# Side-chain changes in a nanobody against a MIP18 family-like protein

The target is a MIP18 family-like domain-containing protein from Bacilli.

Target sequence: MDEALKENLIGALENVIDPELGIDIVNLGLIYDVDLNEEGTAIVTMTLTAMGCPLAGHIEADVKAALSDIPEVKDTQVNIVWSPPWSKDKMSRYAKIALGIPD

Starting nanobody, numbered sequentially rather than by an antibody scheme: EVQLVESGGGLVKPGGSLRLSCAASGFTFSSSTMAWFRQAPGKEREFVSKINFRRRTFYADSVKGRFTISRDNAKNSLYLQMNSLRAEDTAVYYCARFTYDGLKIDLIWGQGTLVTVSS

Modelled complex:
Amino acid sequence: MDEALKENLIGALENVIDPELGIDIVNLGLIYDVDLNEEGTAIVTMTLTAMGCPLAGHIEADVKAALSDIPEVKDTQVNIVWSPPWSKDKMSRYAKIALGIPD
Amino acid sequence: EVQLVESGGGLVKPGGSLRLSCAASGFTFSSSTMAWFRQAPGKEREFVSKINFRRRTFYADSVKGRFTISRDNAKNSLYLQMNSLRAEDTAVYYCARFTYDGLKIDLIWGQGTLVTVSS
Repeated sequence: MDEALKENLIGALENVIDPELGIDIVNLGLIYDVDLNEEGTAIVTMTLTAMGCPLAGHIEADVKAALSDIPEVKDTQVNIVWSPPWSKDKMSRYAKIALGIPD
Repeated sequence: EVQLVESGGGLVKPGGSLRLSCAASGFTFSSSTMAWFRQAPGKEREFVSKINFRRRTFYADSVKGRFTISRDNAKNSLYLQMNSLRAEDTAVYYCARFTYDGLKIDLIWGQGTLVTVSS
């Protein structure tokens, strides 16, 4: 996958907002990998802020919906992983500023 | 060299309007997520608004309905229309560019433009 297409996929994922935090899942550091195979399947490897997060099912549907607007994407597979575990250190500077979290 | 140069700041009375501009160079503006932040004296810098390369916009709650972010990709320029200004909007306003190293996201800042809202 070329870098321009990867940036498009990341940009679309920035539209997926964690409803408790009000910050997109990319800036929260929840996305570990994004790839697109030759068959047009986007493969998103991501985590959640805690196991048993009540929004896990909604996030998967939201990811699929966000990527469906990308012409090269025919299908989306979301892989939720728990290793490495998420931490506040994975957030971008924007996310930390928006949430009032010290570096 | 990446450059972000803000302009349009000044003194305005409460209820007034200002339009801030940010002239960008040294990167592909049309593919970048851009943002406005502000810093009031004695306070930490805070998020105001961002606009991605697909023109989707996001606003801090304190400015929703009063501020409008926009971009002109032909002029490599970012704008912030500020209406219904209040004293608490007094701050230095910074243009910012989101940078990506894989999935790591950081910010590059402009030098700032001062907005003072005072009767």

None of these binders has been made or tested, so all structures and binding effects are predictions.

## Ile105→Val

The starting nanobody is our first reference, and its CDR3 residue Ile105 rests against the target's Val26, Asn27 and Ser92. In our computational screen, Ile105→Val is predicted to weaken binding.

Valine keeps only Ser92. Elsewhere, binder Thr33 gains a hydrogen bond to target Glu14 and binder Tyr100 meets target Ile10, but these apparently don't make up for the lost packing.

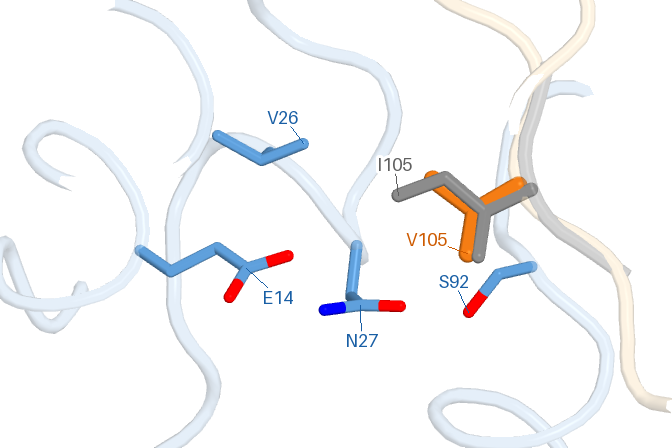
Ile105→Val, with the old side chain in gray, the new one in orange, and target Glu14, Val26, Asn27 and Ser92 in blue. Dashes in these pictures mark polar contacts in a single prediction; only those that persist from model to model count as bonds in the text.

## Tyr100→Phe

Tyr100 in CDR3 hydrogen-bonds to Glu14 on a target helix. Carrying Tyr100→Phe, the nanobody is predicted to be a far weaker binder than the reference.

The mutant can't be placed reliably on the target. Phenylalanine lacks only the hydroxyl, which suggests that the polar link to Glu14 matters.

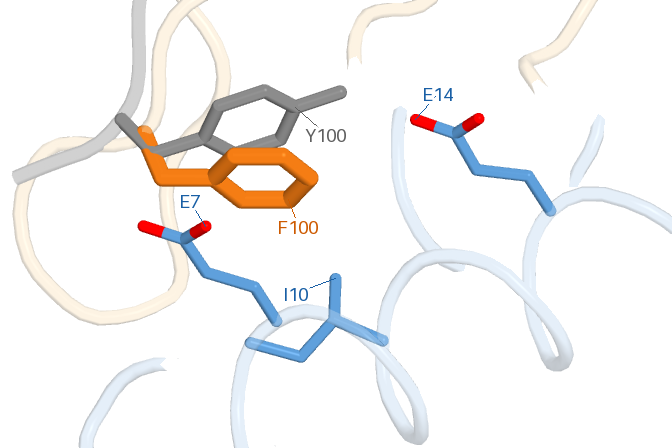
Tyr100→Phe beside target Glu7, Ile10 and Glu14.

## Lys50→Tyr

Lys50 in CDR2 forms a salt bridge with target Asp24 and lies against target Tyr94. Honestly, the Lys50→Tyr mutant looks like a big step backward in predicted binding.

No trustworthy binding arrangement emerges. A bulky, neutral ring can't pair charges with Asp24, which is a likely cause.

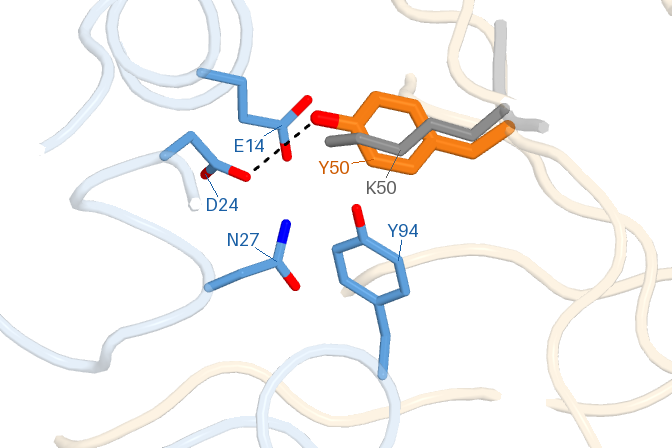
Lys50→Tyr with target Glu14, Asp24, Asn27 and Tyr94.

## Leu107→Asp

CDR3's Leu107 sits against the target's helical residues Arg93 and Tyr94. For this binder, Leu107→Asp is expected to hinder binding severely.

You might hope for a salt bridge to Arg93, but the modelled complex is too uncertain to show contacts. Presumably the site needs leucine's nonpolar surface, and a short carboxylate is costly to bury there.

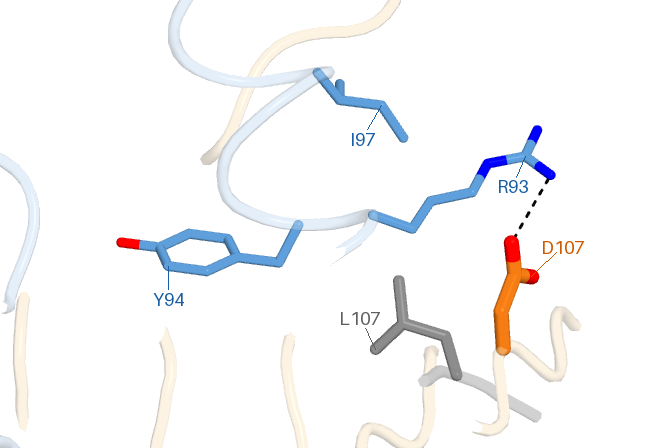
Leu107→Asp near target Arg93, Tyr94 and Ile97.

## Lys50→His

Here histidine replaces the binder lysine that reaches target Asp24 and Tyr94. In our screen, Lys50→His is predicted to weaken binding greatly.

How this mutant would sit is unclear. Histidine is shorter and mostly uncharged at neutral pH, so it probably can't maintain the salt bridge.

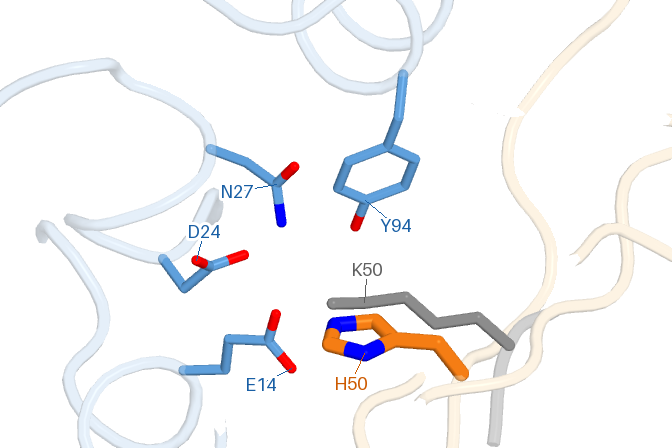
Lys50→His among target Glu14, Asp24, Asn27 and Tyr94.

## Arg56→Ile

Arg56 in CDR2 leans on target Asn15. With Arg56→Ile, the nanobody is probably a weaker binder than the reference, going by the prediction.

Isoleucine only grazes Asn15. A shorter, nonpolar side chain may be a poor partner for that amide, at least in this version of the binder.

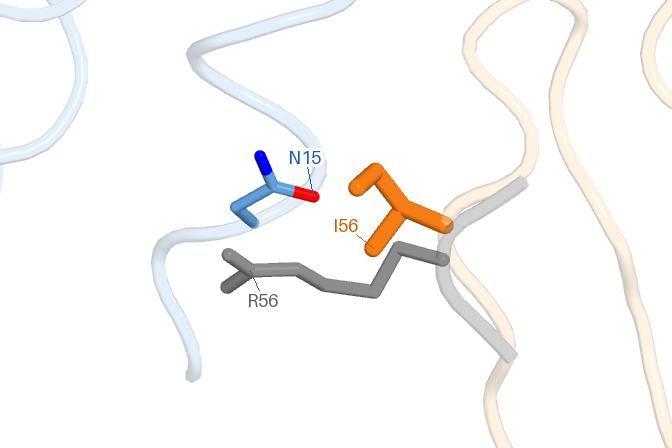
Arg56→Ile next to target Asn15.

## Tyr100→Arg

This change trades the binder's Tyr100, hydrogen-bonded to target Glu14, for a long, positive side chain. The Tyr100→Arg mutant looks like an improvement in predicted binding, and it becomes the reference.

Arg100 forms salt bridges with target Glu7 and Glu14, hydrogen-bonds to the Glu7 backbone and packs against Ile10. These residues line one face of a helix, and arginine seems to suit it, offering charge to the glutamates and a hydrocarbon stem to the isoleucine. The gain comes even though binder Arg56 loses its packing against target Asn15.

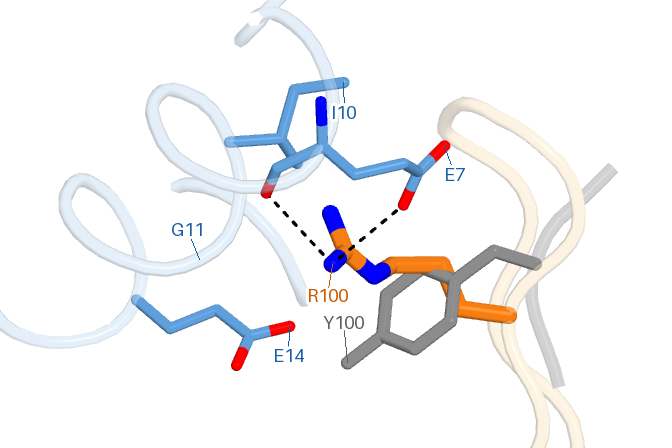
Tyr100→Arg with target Glu7, Ile10, Gly11 and Glu14.

## Phe53→Lys

CDR2's Phe53 touches target Asn8 and Gly11 in the starting design, but has no consistent contact once Arg100 is present. For this binder, Phe53→Lys is predicted to help binding, so the reference now carries both Lys53 and Arg100.

Lys53 has no steady partner either, so contacts don't explain the gain. Extra positive charge near an acidic target is one possibility.

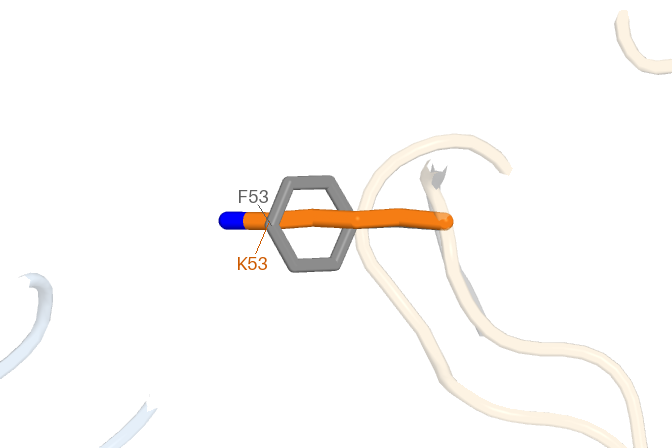
Phe53→Lys, with no target residue close enough to draw.

## Ile105→Val alongside Lys53 and Arg100

In the updated reference, Ile105 still touches target Val26, Asn27 and Ser92. Our screen predicts that Ile105→Val leaves binding about unchanged, and isoleucine stays.

Valine now holds Asn27 as well as Ser92 and loses only Val26. That may be why the same change costs less here than in the starting design.

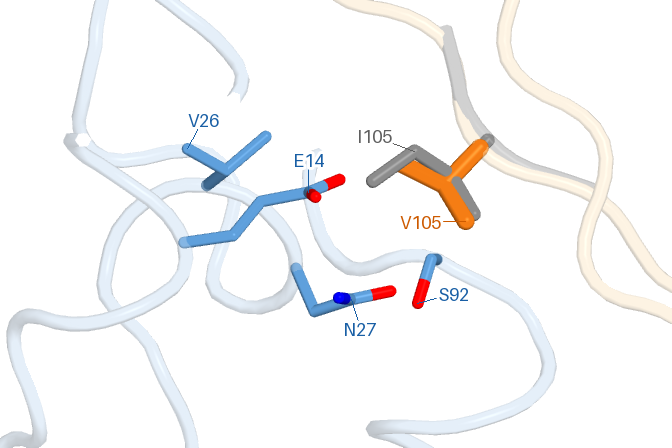
Ile105→Val beside target Glu14, Val26, Asn27 and Ser92.

## Leu103→Met

Leu103 in CDR3 nestles against a hydrophobic patch of target Ile10, Ile31 and Tyr32. Carrying Leu103→Met, the nanobody is expected to bind more weakly than the reference.

Methionine retains Ile10 and Ile31 but loses Tyr32. Both side chains are nonpolar, so leucine's branched shape is probably the better fit.

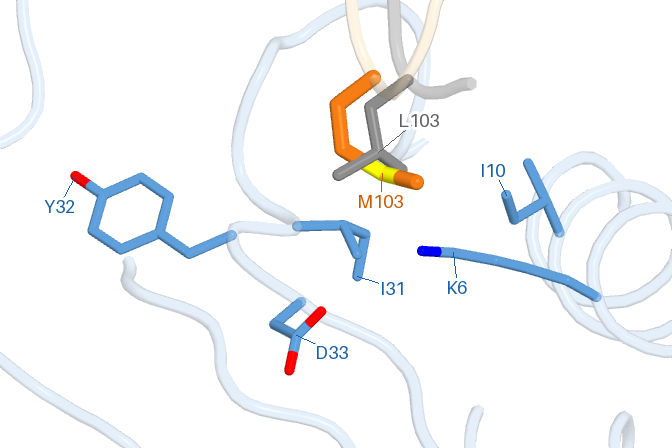
Leu103→Met among target Lys6, Ile10, Ile31, Tyr32 and Asp33.

## Asp101→Glu

Asp101 lies in CDR3 but makes no lasting contact with the target. Honestly, the Asp101→Glu mutant looks like a wash in the predictions, and it isn't kept.

Glutamate finds no partner either. Preserving the charge at a position that doesn't engage the target presumably alters little.

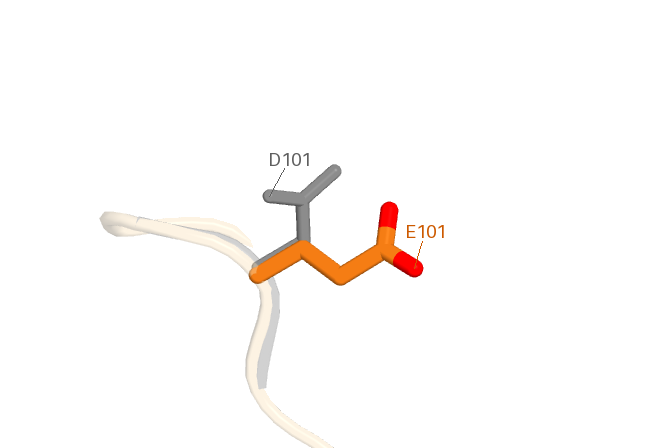
Asp101→Glu, with no target residue within drawing distance.

## Arg56→Ile alongside Lys53 and Arg100

In the current reference, Arg56 hydrogen-bonds to both the backbone and the side chain of target Asn15. For this binder, Arg56→Ile is computed to be roughly binding-neutral, and arginine stays.

Isoleucine makes no steady contact, so those hydrogen bonds seem to add little net benefit, perhaps because water can replace them. The contacts don't explain why this change costs more in the starting design.

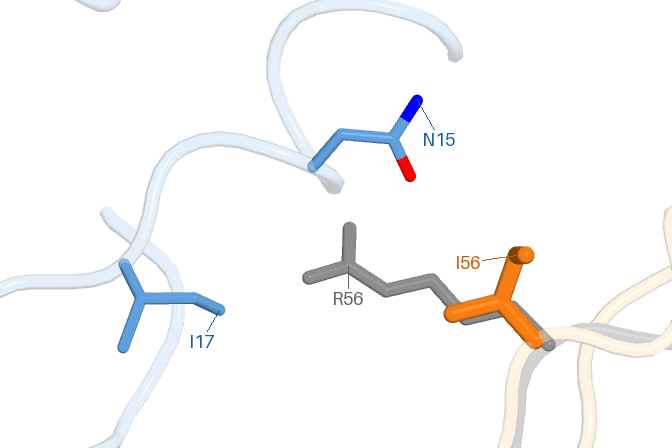
Arg56→Ile near target Asn15 and Ile17.

## Phe58→Trp

CDR2's Phe58 packs against Ile17 in a target loop. In our screen, Phe58→Trp is predicted to leave binding much as it is, so the reference keeps phenylalanine.

Tryptophan only brushes target Asn15 and Ile17. With looser contact and no clear penalty, this looks like a fairly forgiving spot.

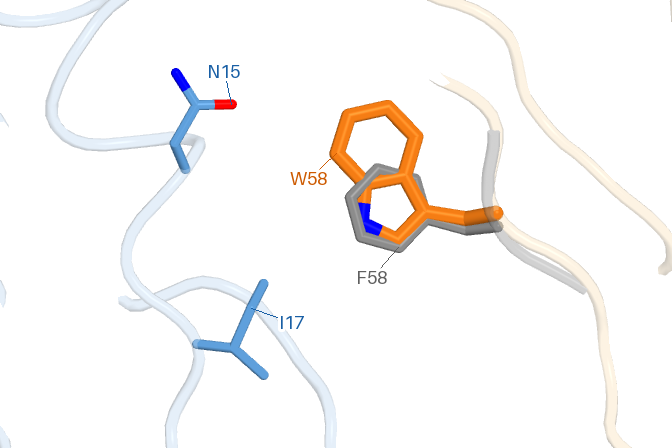
Phe58→Trp with target Asn15 and Ile17.

## Ile105→Gln

This change puts a polar amide where binder Ile105 meets target Val26, Asn27 and Ser92. Carrying Ile105→Gln, the nanobody is predicted to be a much weaker binder than the reference.

Glutamine hydrogen-bonds to target Glu14 and Asn27 but gives up the original packing. The new bonds probably can't repay both that loss and the cost of stripping water from the amide.

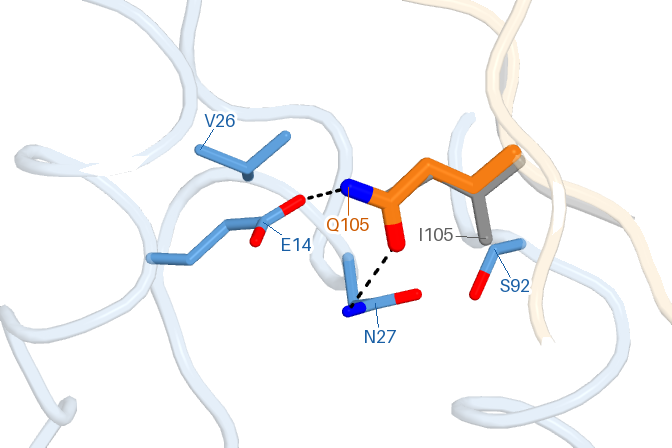
Ile105→Gln among target Glu14, Val26, Asn27 and Ser92.

## Phe98→Tyr

Phe98 in CDR3 rests against target Tyr94. The Phe98→Tyr mutant looks like a major step backward for modelled binding.

There is no dependable structure to inspect. Only a hydroxyl is added, so my guess is that it lands somewhere cramped or without a hydrogen-bond partner.

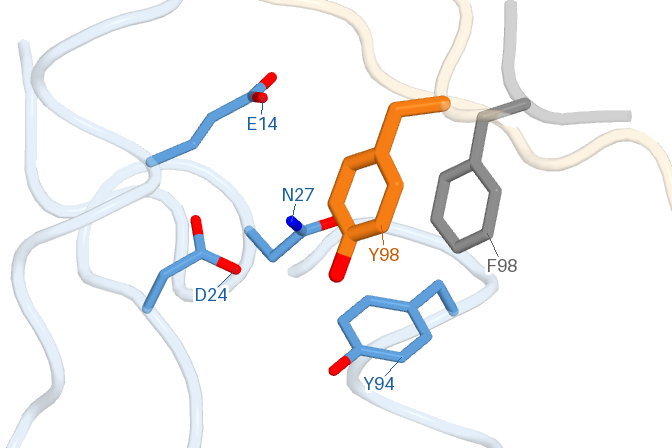
Phe98→Tyr beside target Glu14, Asp24, Asn27 and Tyr94.

## Ile105→Tyr

Here a large aromatic replaces binder Ile105, which contacts target Val26, Asn27 and Ser92. For this binder, Ile105→Tyr is predicted to hinder binding.

Tyrosine packs against target Glu14, Val26 and Asn27 and hydrogen-bonds to Glu14, while binder Lys104 gains a hydrogen bond to the backbone of target Asp89. However, the Ser92 contact goes, and binder Arg100 loses its salt bridge to Glu14. Tyrosine may be displacing a more valuable partner for that glutamate.

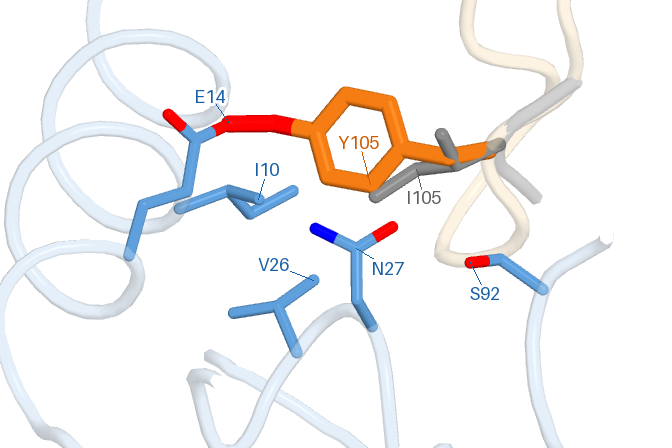
Ile105→Tyr with target Ile10, Glu14, Val26, Asn27 and Ser92.

## Lys50→Val

Binder Lys50, still paired with target Asp24 and lying against Tyr94, is swapped for a small hydrophobic residue. In our screen, Lys50→Val is predicted to weaken binding sharply.

The mutant finds no convincing position on the target. Like tyrosine and histidine, valine lacks a positive charge on a long, flexible chain, which plausibly accounts for all three results.

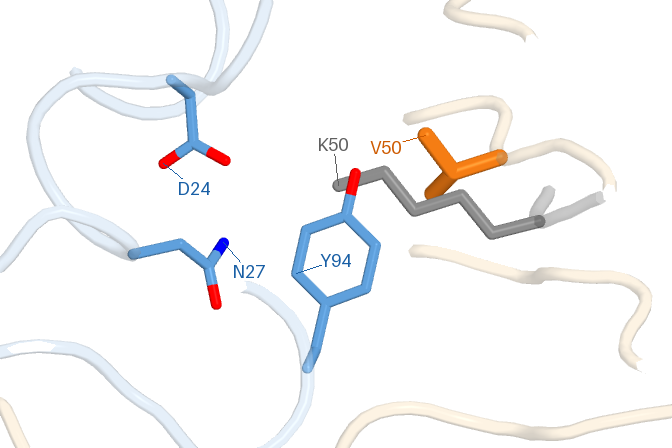
Lys50→Val near target Asp24, Asn27 and Tyr94.

## The resulting design: Phe53→Lys + Tyr100→Arg

The best design overall carries Phe53→Lys + Tyr100→Arg. It is predicted to bind far better than the starting nanobody, and its interface is modelled with confidence.

Final sequence: EVQLVESGGGLVKPGGSLRLSCAASGFTFSSSTMAWFRQAPGKEREFVSKINKRRRTFYADSVKGRFTISRDNAKNSLYLQMNSLRAEDTAVYYCARFTRDGLKIDLIWGQGTLVTVSS

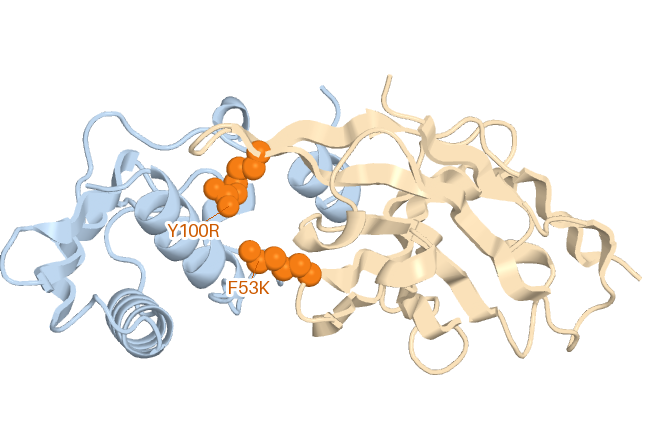
The whole final complex, with the target in pale blue, the binder in pale orange, and the Phe53→Lys + Tyr100→Arg side chains as orange spheres.

## What this target wants from a binder

The predictions favor long, positive side chains facing the target's acids: binder Lys50 at Asp24, and binder Arg100 at Glu7 and Glu14. They also prefer lysine to phenylalanine at binder position 53, though no direct contact explains it.

Around those charges, they favor well-fitted nonpolar side chains. Binder Leu103 covers target Ile10, Ile31 and Tyr32, and binder Ile105 covers target Val26, Asn27 and Ser92, with valine tolerated only in the improved design. Binder Phe98 and Leu107 meet the target helix bearing Tyr94. So do framework residues Phe37, Phe47 and Trp109, although no mutant probes their importance.

In the improved design, binder positions 56, 58 and 101 accept the changes tried but gain nothing. The predictions argue against removing the charge at 50, losing the polar group at 100, swapping leucine for methionine at 103, or adding polar groups at 98, 105 and 107. Be wary of a new hydrogen bond that comes at the expense of packing or an existing salt bridge.